A glutamate beside a hydrophobic patch marks this site on the target, a bacterial DUF1285 domain-containing protein. The starting binder, a nanobody, meets it with two positively charged side chains.

Target sequence: MLAQIETREANSTARQPWNPAHCGDVDIRIASDGTWYHEGRPFQREQLVKLFASVLRREADGHYYLLTPAEKMRIQVDDAPFVAVQLEQIPEPEPSLLFTTNLGEQVVADADHPIRVEFDPATGEPRPYIHFRDNLDALINRSVYLELVELGELFEQHGRRHLGVTSQGVRFDLGCIDE

Starting nanobody: QVQLQESGGGLVAAGGSLRLSCAASGNTDNIVNMGWYRQAPGKERELVASIAFEIRIKYADSVKGRFTISRDNAKNTVYLAMASLKPEDTAVYYCAALVLRWRNGSLGNITFPWYWGQGTQVTVSS

All structures and binding outcomes here are computed, and none has been measured. Numbering is sequential along each chain, not by an antibody scheme. Mutations are always in the binder, and each design is made from and compared with the running best, initially the starting nanobody.

## Design 1

How would binding shift if the binder took on p.Leu107Ile?

Prediction: It would probably not shift. Both isomers at this CDR3 position lie against target Arg133, so the branching seems to matter little. Binder Asp29 loses its contact with target Gln47.

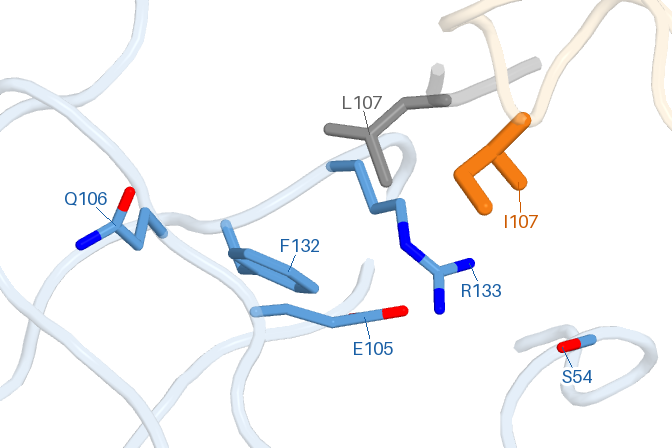
The p.Leu107Ile mutation near target Ser54, Glu105 and Arg133, with the old side chain gray, the new one orange and target residues blue. Each close-up shows one of several predicted models, with close polar atoms joined by dashes; the description keeps to bonds found in a majority of the models.

## Design 2

Is p.Asp29Thr harmful or helpful to the complex?

Prediction: Neither; roughly neutral. In CDR1, aspartate rests against target Gln47, while threonine finds no lasting partner. The salt bridge from binder Arg101 to target Glu9 also goes, suggesting that both contacts are dispensable.

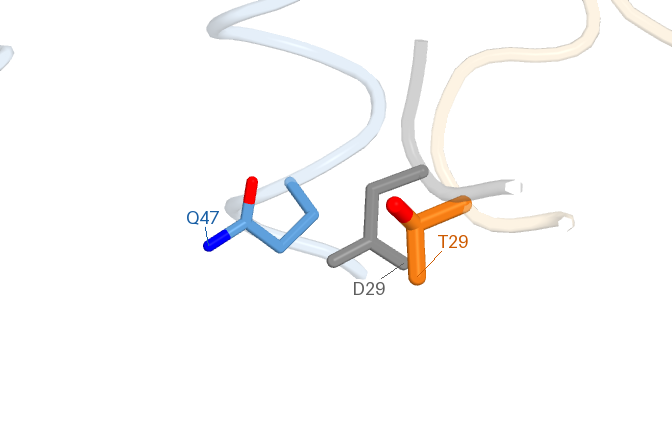
The p.Asp29Thr mutation with target Gln47.

## Design 3

Does p.Leu98Tyr make the binder stick better?

Prediction: No, it makes binding much worse. This CDR3 leucine only grazes target Thr68, Pro69 and Ala70, yet with tyrosine the binder cannot be placed reliably. There may be no room for the larger ring.

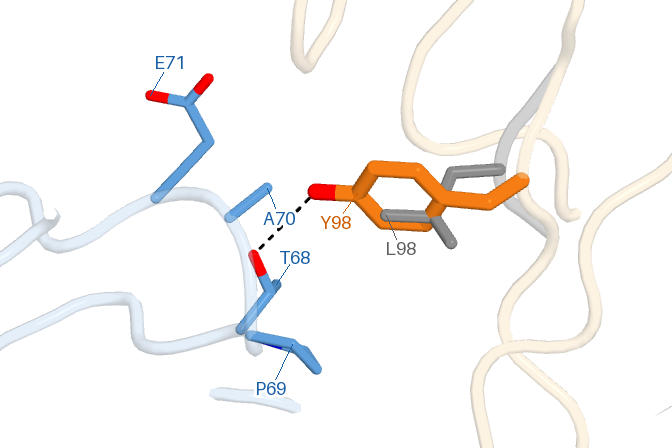
The p.Leu98Tyr mutation with target Thr68, Pro69, Ala70 and Glu71.

## Design 4

Does p.Arg103Gln improve affinity for the target?

Prediction: No, affinity is steady. Removing this CDR3 charge ends its salt bridge to target Glu9, and binder Arg101 releases the same glutamate. These pairs may be exposed to water, which weakens electrostatic attraction.

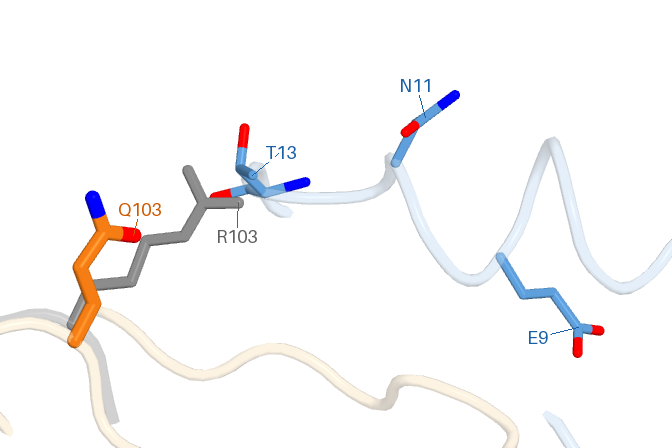
The p.Arg103Gln mutation with target Glu9, Asn11 and Thr13.

## Design 5

How would binding change with p.Leu100Phe and p.Thr111Ile?

Prediction: It would likely weaken sharply. In CDR3, Leu100 sits against target Leu51, and Thr111 brushes target Glu9, Ala10 and Asn11. The mutant has no dependable modelled position. Added bulk could be responsible, but neither mutation is tested alone.

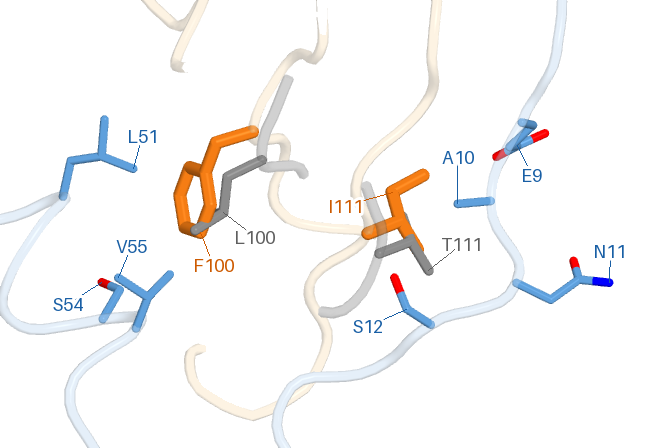
The p.Leu100Phe and p.Thr111Ile mutations with target Glu9, Asn11, Leu51 and Ser54.

## Design 6

Does p.Phe112Tyr harm or help the complex?

Prediction: It harms it. This CDR3 phenylalanine nestles among target Trp18, Val55, Thr68 and Pro69. With tyrosine, the binder's placement becomes uncertain. The largely nonpolar pocket probably lacks space or a hydrogen-bond partner for the added hydroxyl.

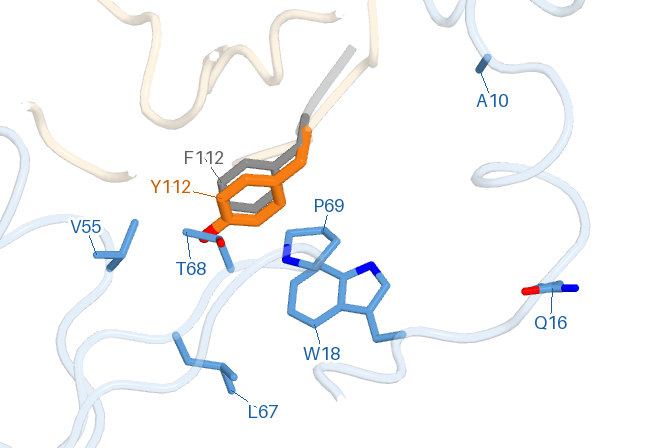
The p.Phe112Tyr mutation with target Trp18, Val55, Thr68 and Pro69.

## Design 7

Do p.Arg101Asn and p.Gly108Asn make the binder stick better?

Prediction: No, binding stays roughly where it was. In CDR3, Arg101 gives up its salt bridge to target Glu9, and Gly108 was only skimming target Ser12 to Ala14. Neither asparagine engages steadily, so both positions seem peripheral.

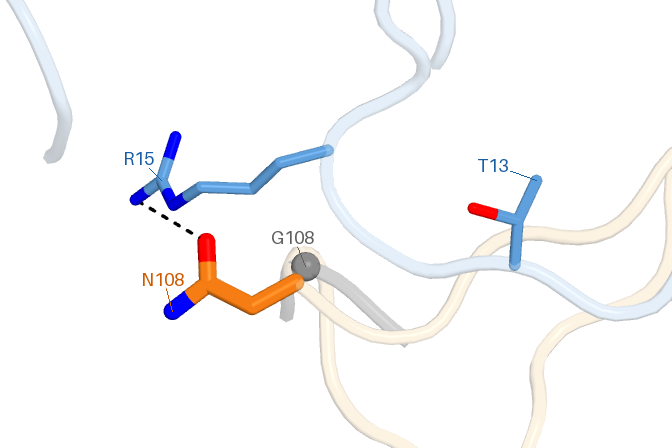
The p.Gly108Asn mutation with target Thr13 and Arg15.

## Design 8

Do p.Arg103Lys and p.Tyr115Arg improve affinity?

Prediction: No, affinity holds steady. Lysine keeps the charge at position 103 but not the bridge to target Glu9, which binder Arg101 also loses. Further along CDR3, neither tyrosine nor arginine at 115 has a stable target contact.

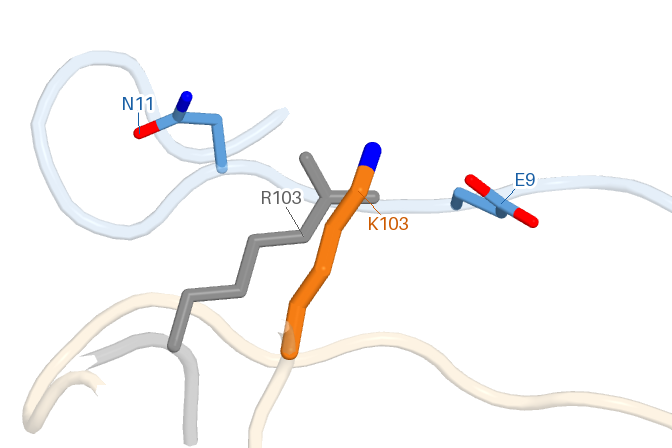
The p.Arg103Lys mutation with target Glu9 and Asn11.

## Design 9

How would binding shift with p.Arg56Tyr and p.Lys58Arg?

Prediction: It would probably strengthen greatly, making this the running best. Both original CDR2 residues form salt bridges with target Glu71. Arg56 also touches target Met73 and hydrogen-bonds to the backbone of target Gly24, as Lys58 does to that of target Ala70.

The new Tyr56 lies against target His22, Val26 and Met73 and hydrogen-bonds to the histidine. Arg58 keeps the Glu71 bridge and also reaches His22, while binder Asn33 gains a hydrogen bond to Glu71. One positive charge plausibly suffices there, leaving a ring to cover the adjacent surface. The credit belongs to the pair.

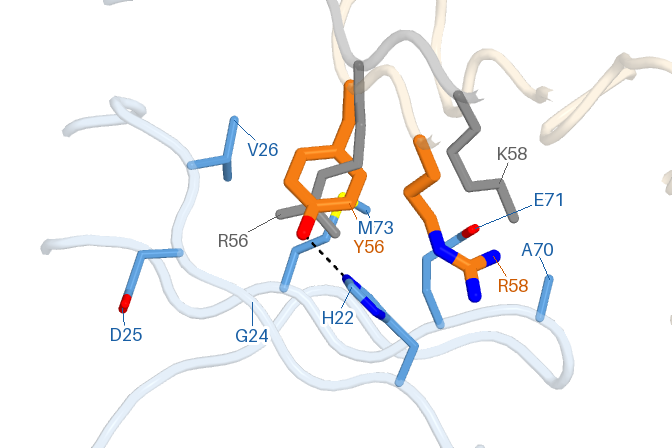
The p.Arg56Tyr and p.Lys58Arg mutations with target His22, Val26, Glu71 and Met73.

## Design 10

Is p.Pro113Thr harmful or helpful to the complex?

Prediction: Helpful, and this becomes the running best. The CDR3 proline has no persistent contact at this stage, whereas threonine touches target Ser12 and hydrogen-bonds to target Thr13. Its hydroxyl and freed backbone NH probably suit this polar strand. Binder Leu98 also gains contact with target Pro69, and binder Trp102 and Leu107 with target Lys50.

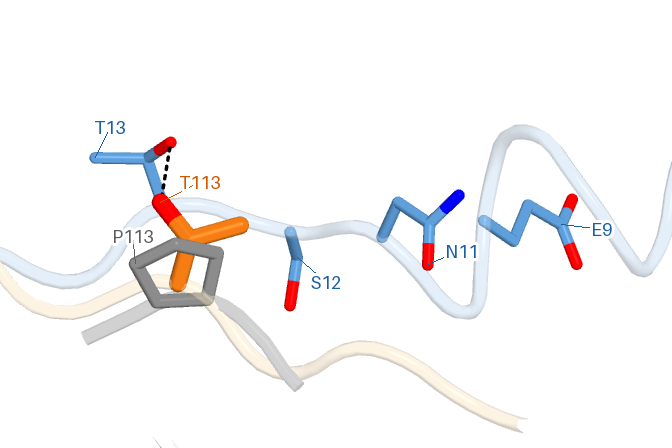
The p.Pro113Thr mutation with target Asn11, Ser12 and Thr13.

## Design 11

Does p.Gly108Gln make the binder stick better?

Prediction: No, binding stays about the same. This CDR3 glycine now hardly reaches target Glu105 and Arg133. Glutamine rests on that arginine, but binder Phe53 loses touch with target Val55. An extra contact need not bring a net gain.

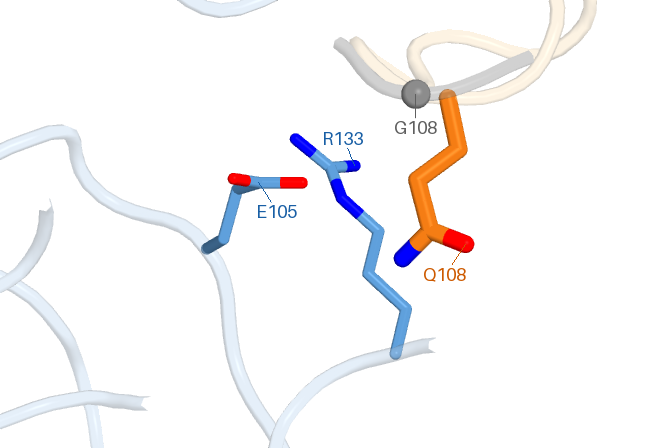
The p.Gly108Gln mutation with target Glu105 and Arg133.

## Design 12

Do p.Phe53Ile and p.Ile55Trp improve affinity?

Prediction: No, affinity drops. In CDR2, Phe53 spans target Leu48, Leu51, Phe52, Val55, Thr68 and Met73, while isoleucine retains only Phe52 and Met73. Trp55 keeps its predecessor's contacts with target Ile28 and His38 and adds target Phe52. Poorer filling of the hydrophobic patch is a likely cause, though neither mutation is isolated.

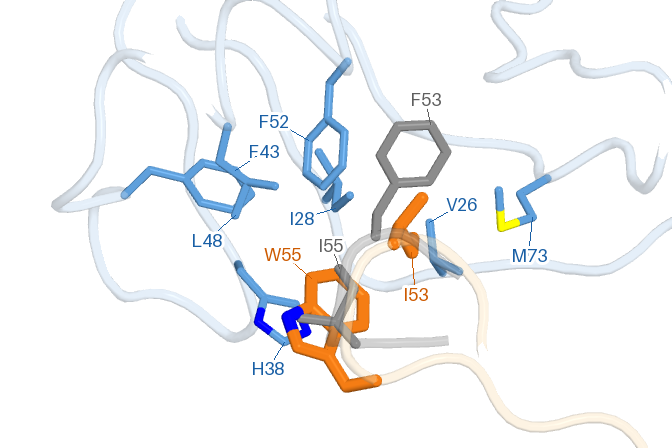
The p.Phe53Ile and p.Ile55Trp mutations with target Ile28, His38, Leu48, Phe52 and Met73.

## Design 13

How would binding respond to p.Ser50Arg and p.Ile55Tyr?

Prediction: It would likely weaken substantially. In CDR2, Ser50 scarcely meets target Glu71, whereas arginine bridges to it and hydrogen-bonds to the backbone of target Ala70. Tyr55 keeps target His38 and trades target Ile28 for Phe43, Leu48 and Phe52. However, binder Tyr56 loses target His22 and binder Phe53 loses target Leu48, so the larger residues may displace their neighbours.

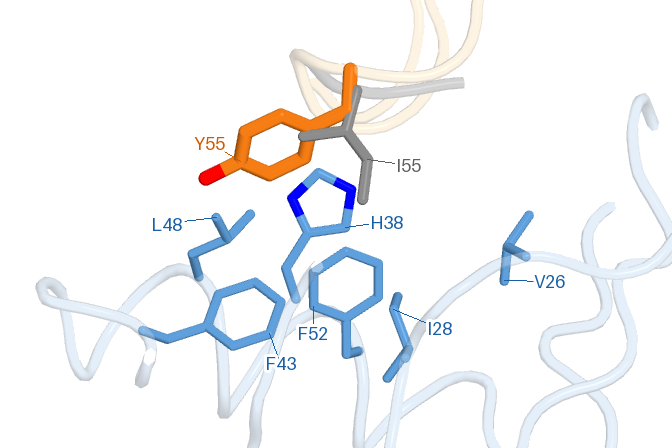
The p.Ile55Tyr mutation with target Ile28, His38, Phe43, Leu48 and Phe52.

## Design 14

Are p.Ala52Ser and p.Tyr56Phe harmful or helpful?

Prediction: Together, roughly neutral. In CDR2, Ser52 turns alanine's contact with target Glu71 into a hydrogen bond, while binder Asn33 loses its own. Phe56 leaves target His22 and Glu71, keeps Val26 and Met73, and adds Ile28 and Phe52. The ring may matter more than its hydroxyl, unless the serine compensates.

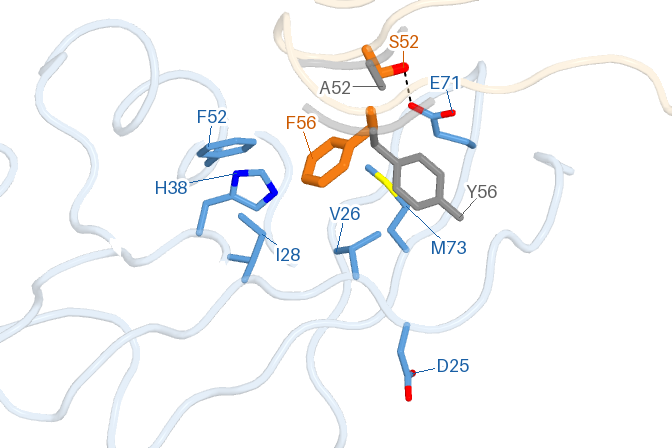
The p.Tyr56Phe and p.Ala52Ser mutations with target Val26, Ile28, Phe52, Glu71 and Met73.

## Design 15

Do p.Ile55Ala and p.Leu107Phe make the binder stick better?

Prediction: No, they make binding far worse. Ala55 in CDR2 keeps target His38 but loses Ile28. In CDR3, Phe107 spreads onto target Ala53, Phe82, Phe132 and Arg133, giving up leucine's contact with target Lys50 and its backbone hydrogen bond to target Ser54. A gap at 55 or a shifted CDR3 could explain the loss.

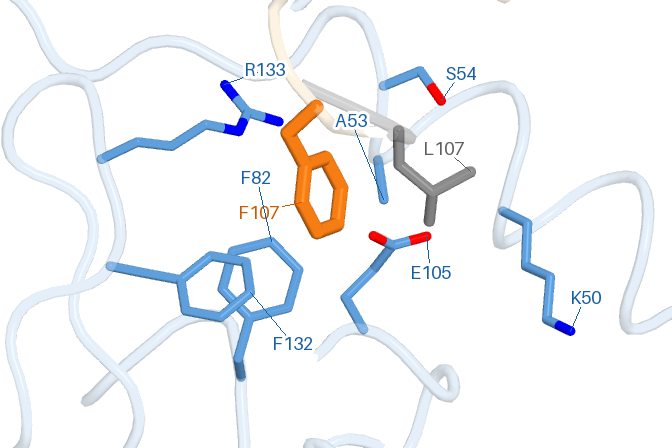
The p.Leu107Phe mutation with target Lys50, Ser54, Phe82, Phe132 and Arg133.

## Design 16

Does p.Arg103Gly improve affinity?

Prediction: No, affinity is essentially unchanged. This CDR3 arginine no longer has a regular target partner, and glycine has none either. Nearby, binder Ser106 and Leu107 gain hydrogen bonds to target Glu105 without evident benefit.

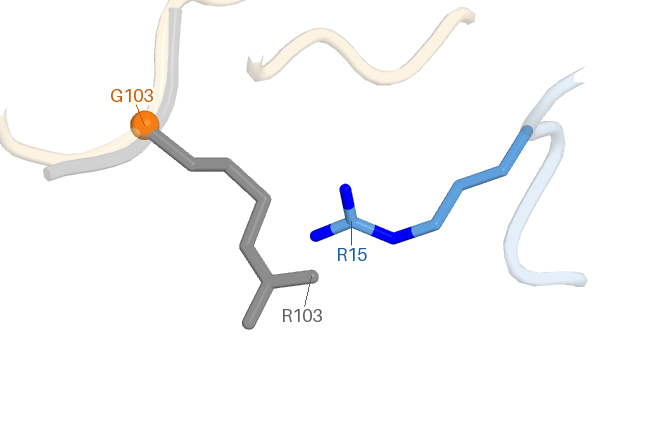
The p.Arg103Gly mutation with target Arg15.

## Design 17

How would binding shift with p.Ala52Tyr and p.Ile110Ser?

Prediction: It would likely weaken greatly. Ala52 in CDR2 touches target Glu71, and tyrosine extends to target Thr68, Met73 and the Leu66 backbone. Binder Phe53 loses Met73, and binder Asn33 its bond to Glu71. In CDR3, Ile110 covers target Trp18 and Ser54, while serine only grazes the latter. Crowding, lost hydrophobic cover or both may be responsible.

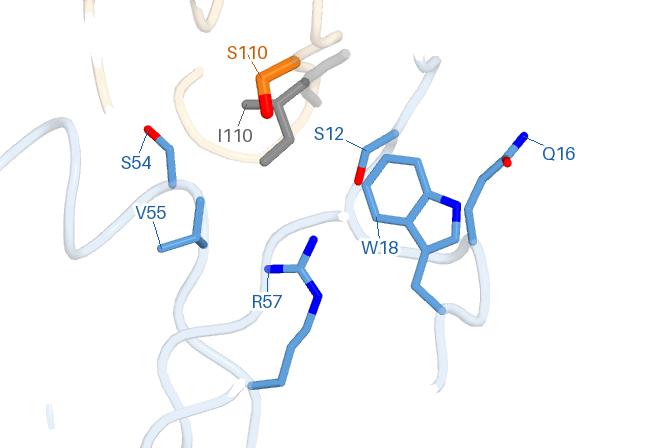
The p.Ile110Ser mutation with target Trp18 and Ser54.

## Design 18

Are p.Glu54Gly and p.Trp114Tyr harmful or helpful?

Prediction: Neither; about neutral. Glycine removes the CDR2 salt bridge to target Arg45. In CDR3, Trp114 touches target Ala70 and pairs backbones with target Ser12, whereas tyrosine makes both kinds of contact with target Glu6. The target's N-terminal stretch seems adaptable.

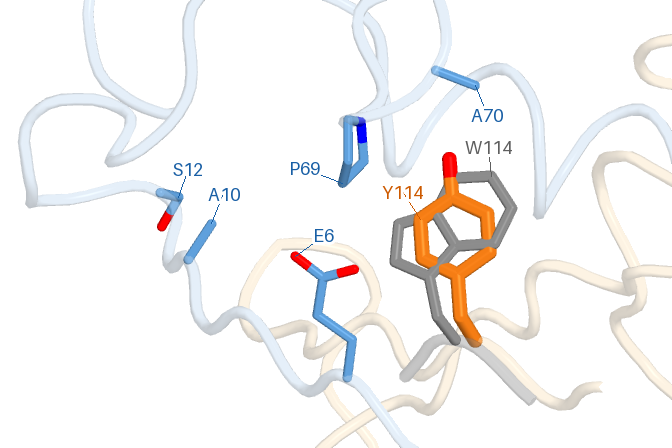
The p.Trp114Tyr mutation with target Glu6, Ser12 and Ala70.

## What the predictions favor

The overall best is design 10, carrying p.Arg56Tyr, p.Lys58Arg and p.Pro113Thr. Its interface is modelled with confidence, and it is predicted to bind far better than the start.

Final nanobody: QVQLQESGGGLVAAGGSLRLSCAASGNTDNIVNMGWYRQAPGKERELVASIAFEIYIRYADSVKGRFTISRDNAKNTVYLAMASLKPEDTAVYYCAALVLRWRNGSLGNITFTWYWGQGTQVTVSS

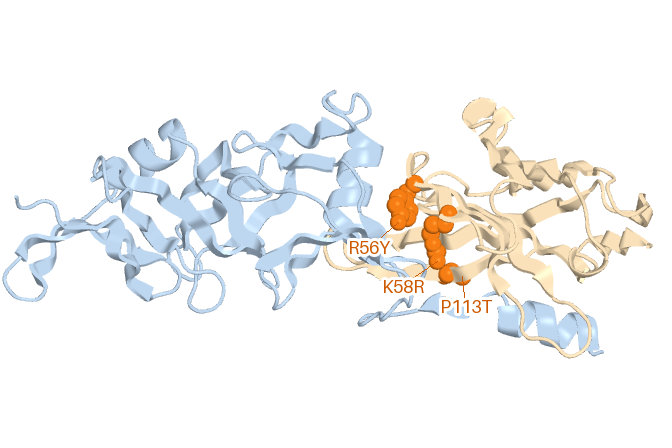
The final complex, with the target pale blue, the binder pale orange and side chains that differ from the start as orange spheres.

The predictions favor two binder phenylalanines as hydrophobic anchors: Phe53 on the patch around target Leu51, Phe52 and Met73, and Phe112 beside target Trp18 and Pro69. They also favor an aromatic ring at binder position 56, Arg58 facing target Glu71, and a small polar threonine at 113 against target Ser12 and Thr13.

Around these, the binder fares best with medium aliphatic residues at 55, 98, 100, 107 and 110 and small ones at 50 and 52, although most of that evidence comes from paired mutations. Binder positions 29, 101, 103 and 108 tolerate change, and salt bridges to target Glu9 and Arg45 appear optional. The predictions argue against tyrosine at 98 or 112, and against bulk that gains contacts while disturbing the CDR2 packing around it.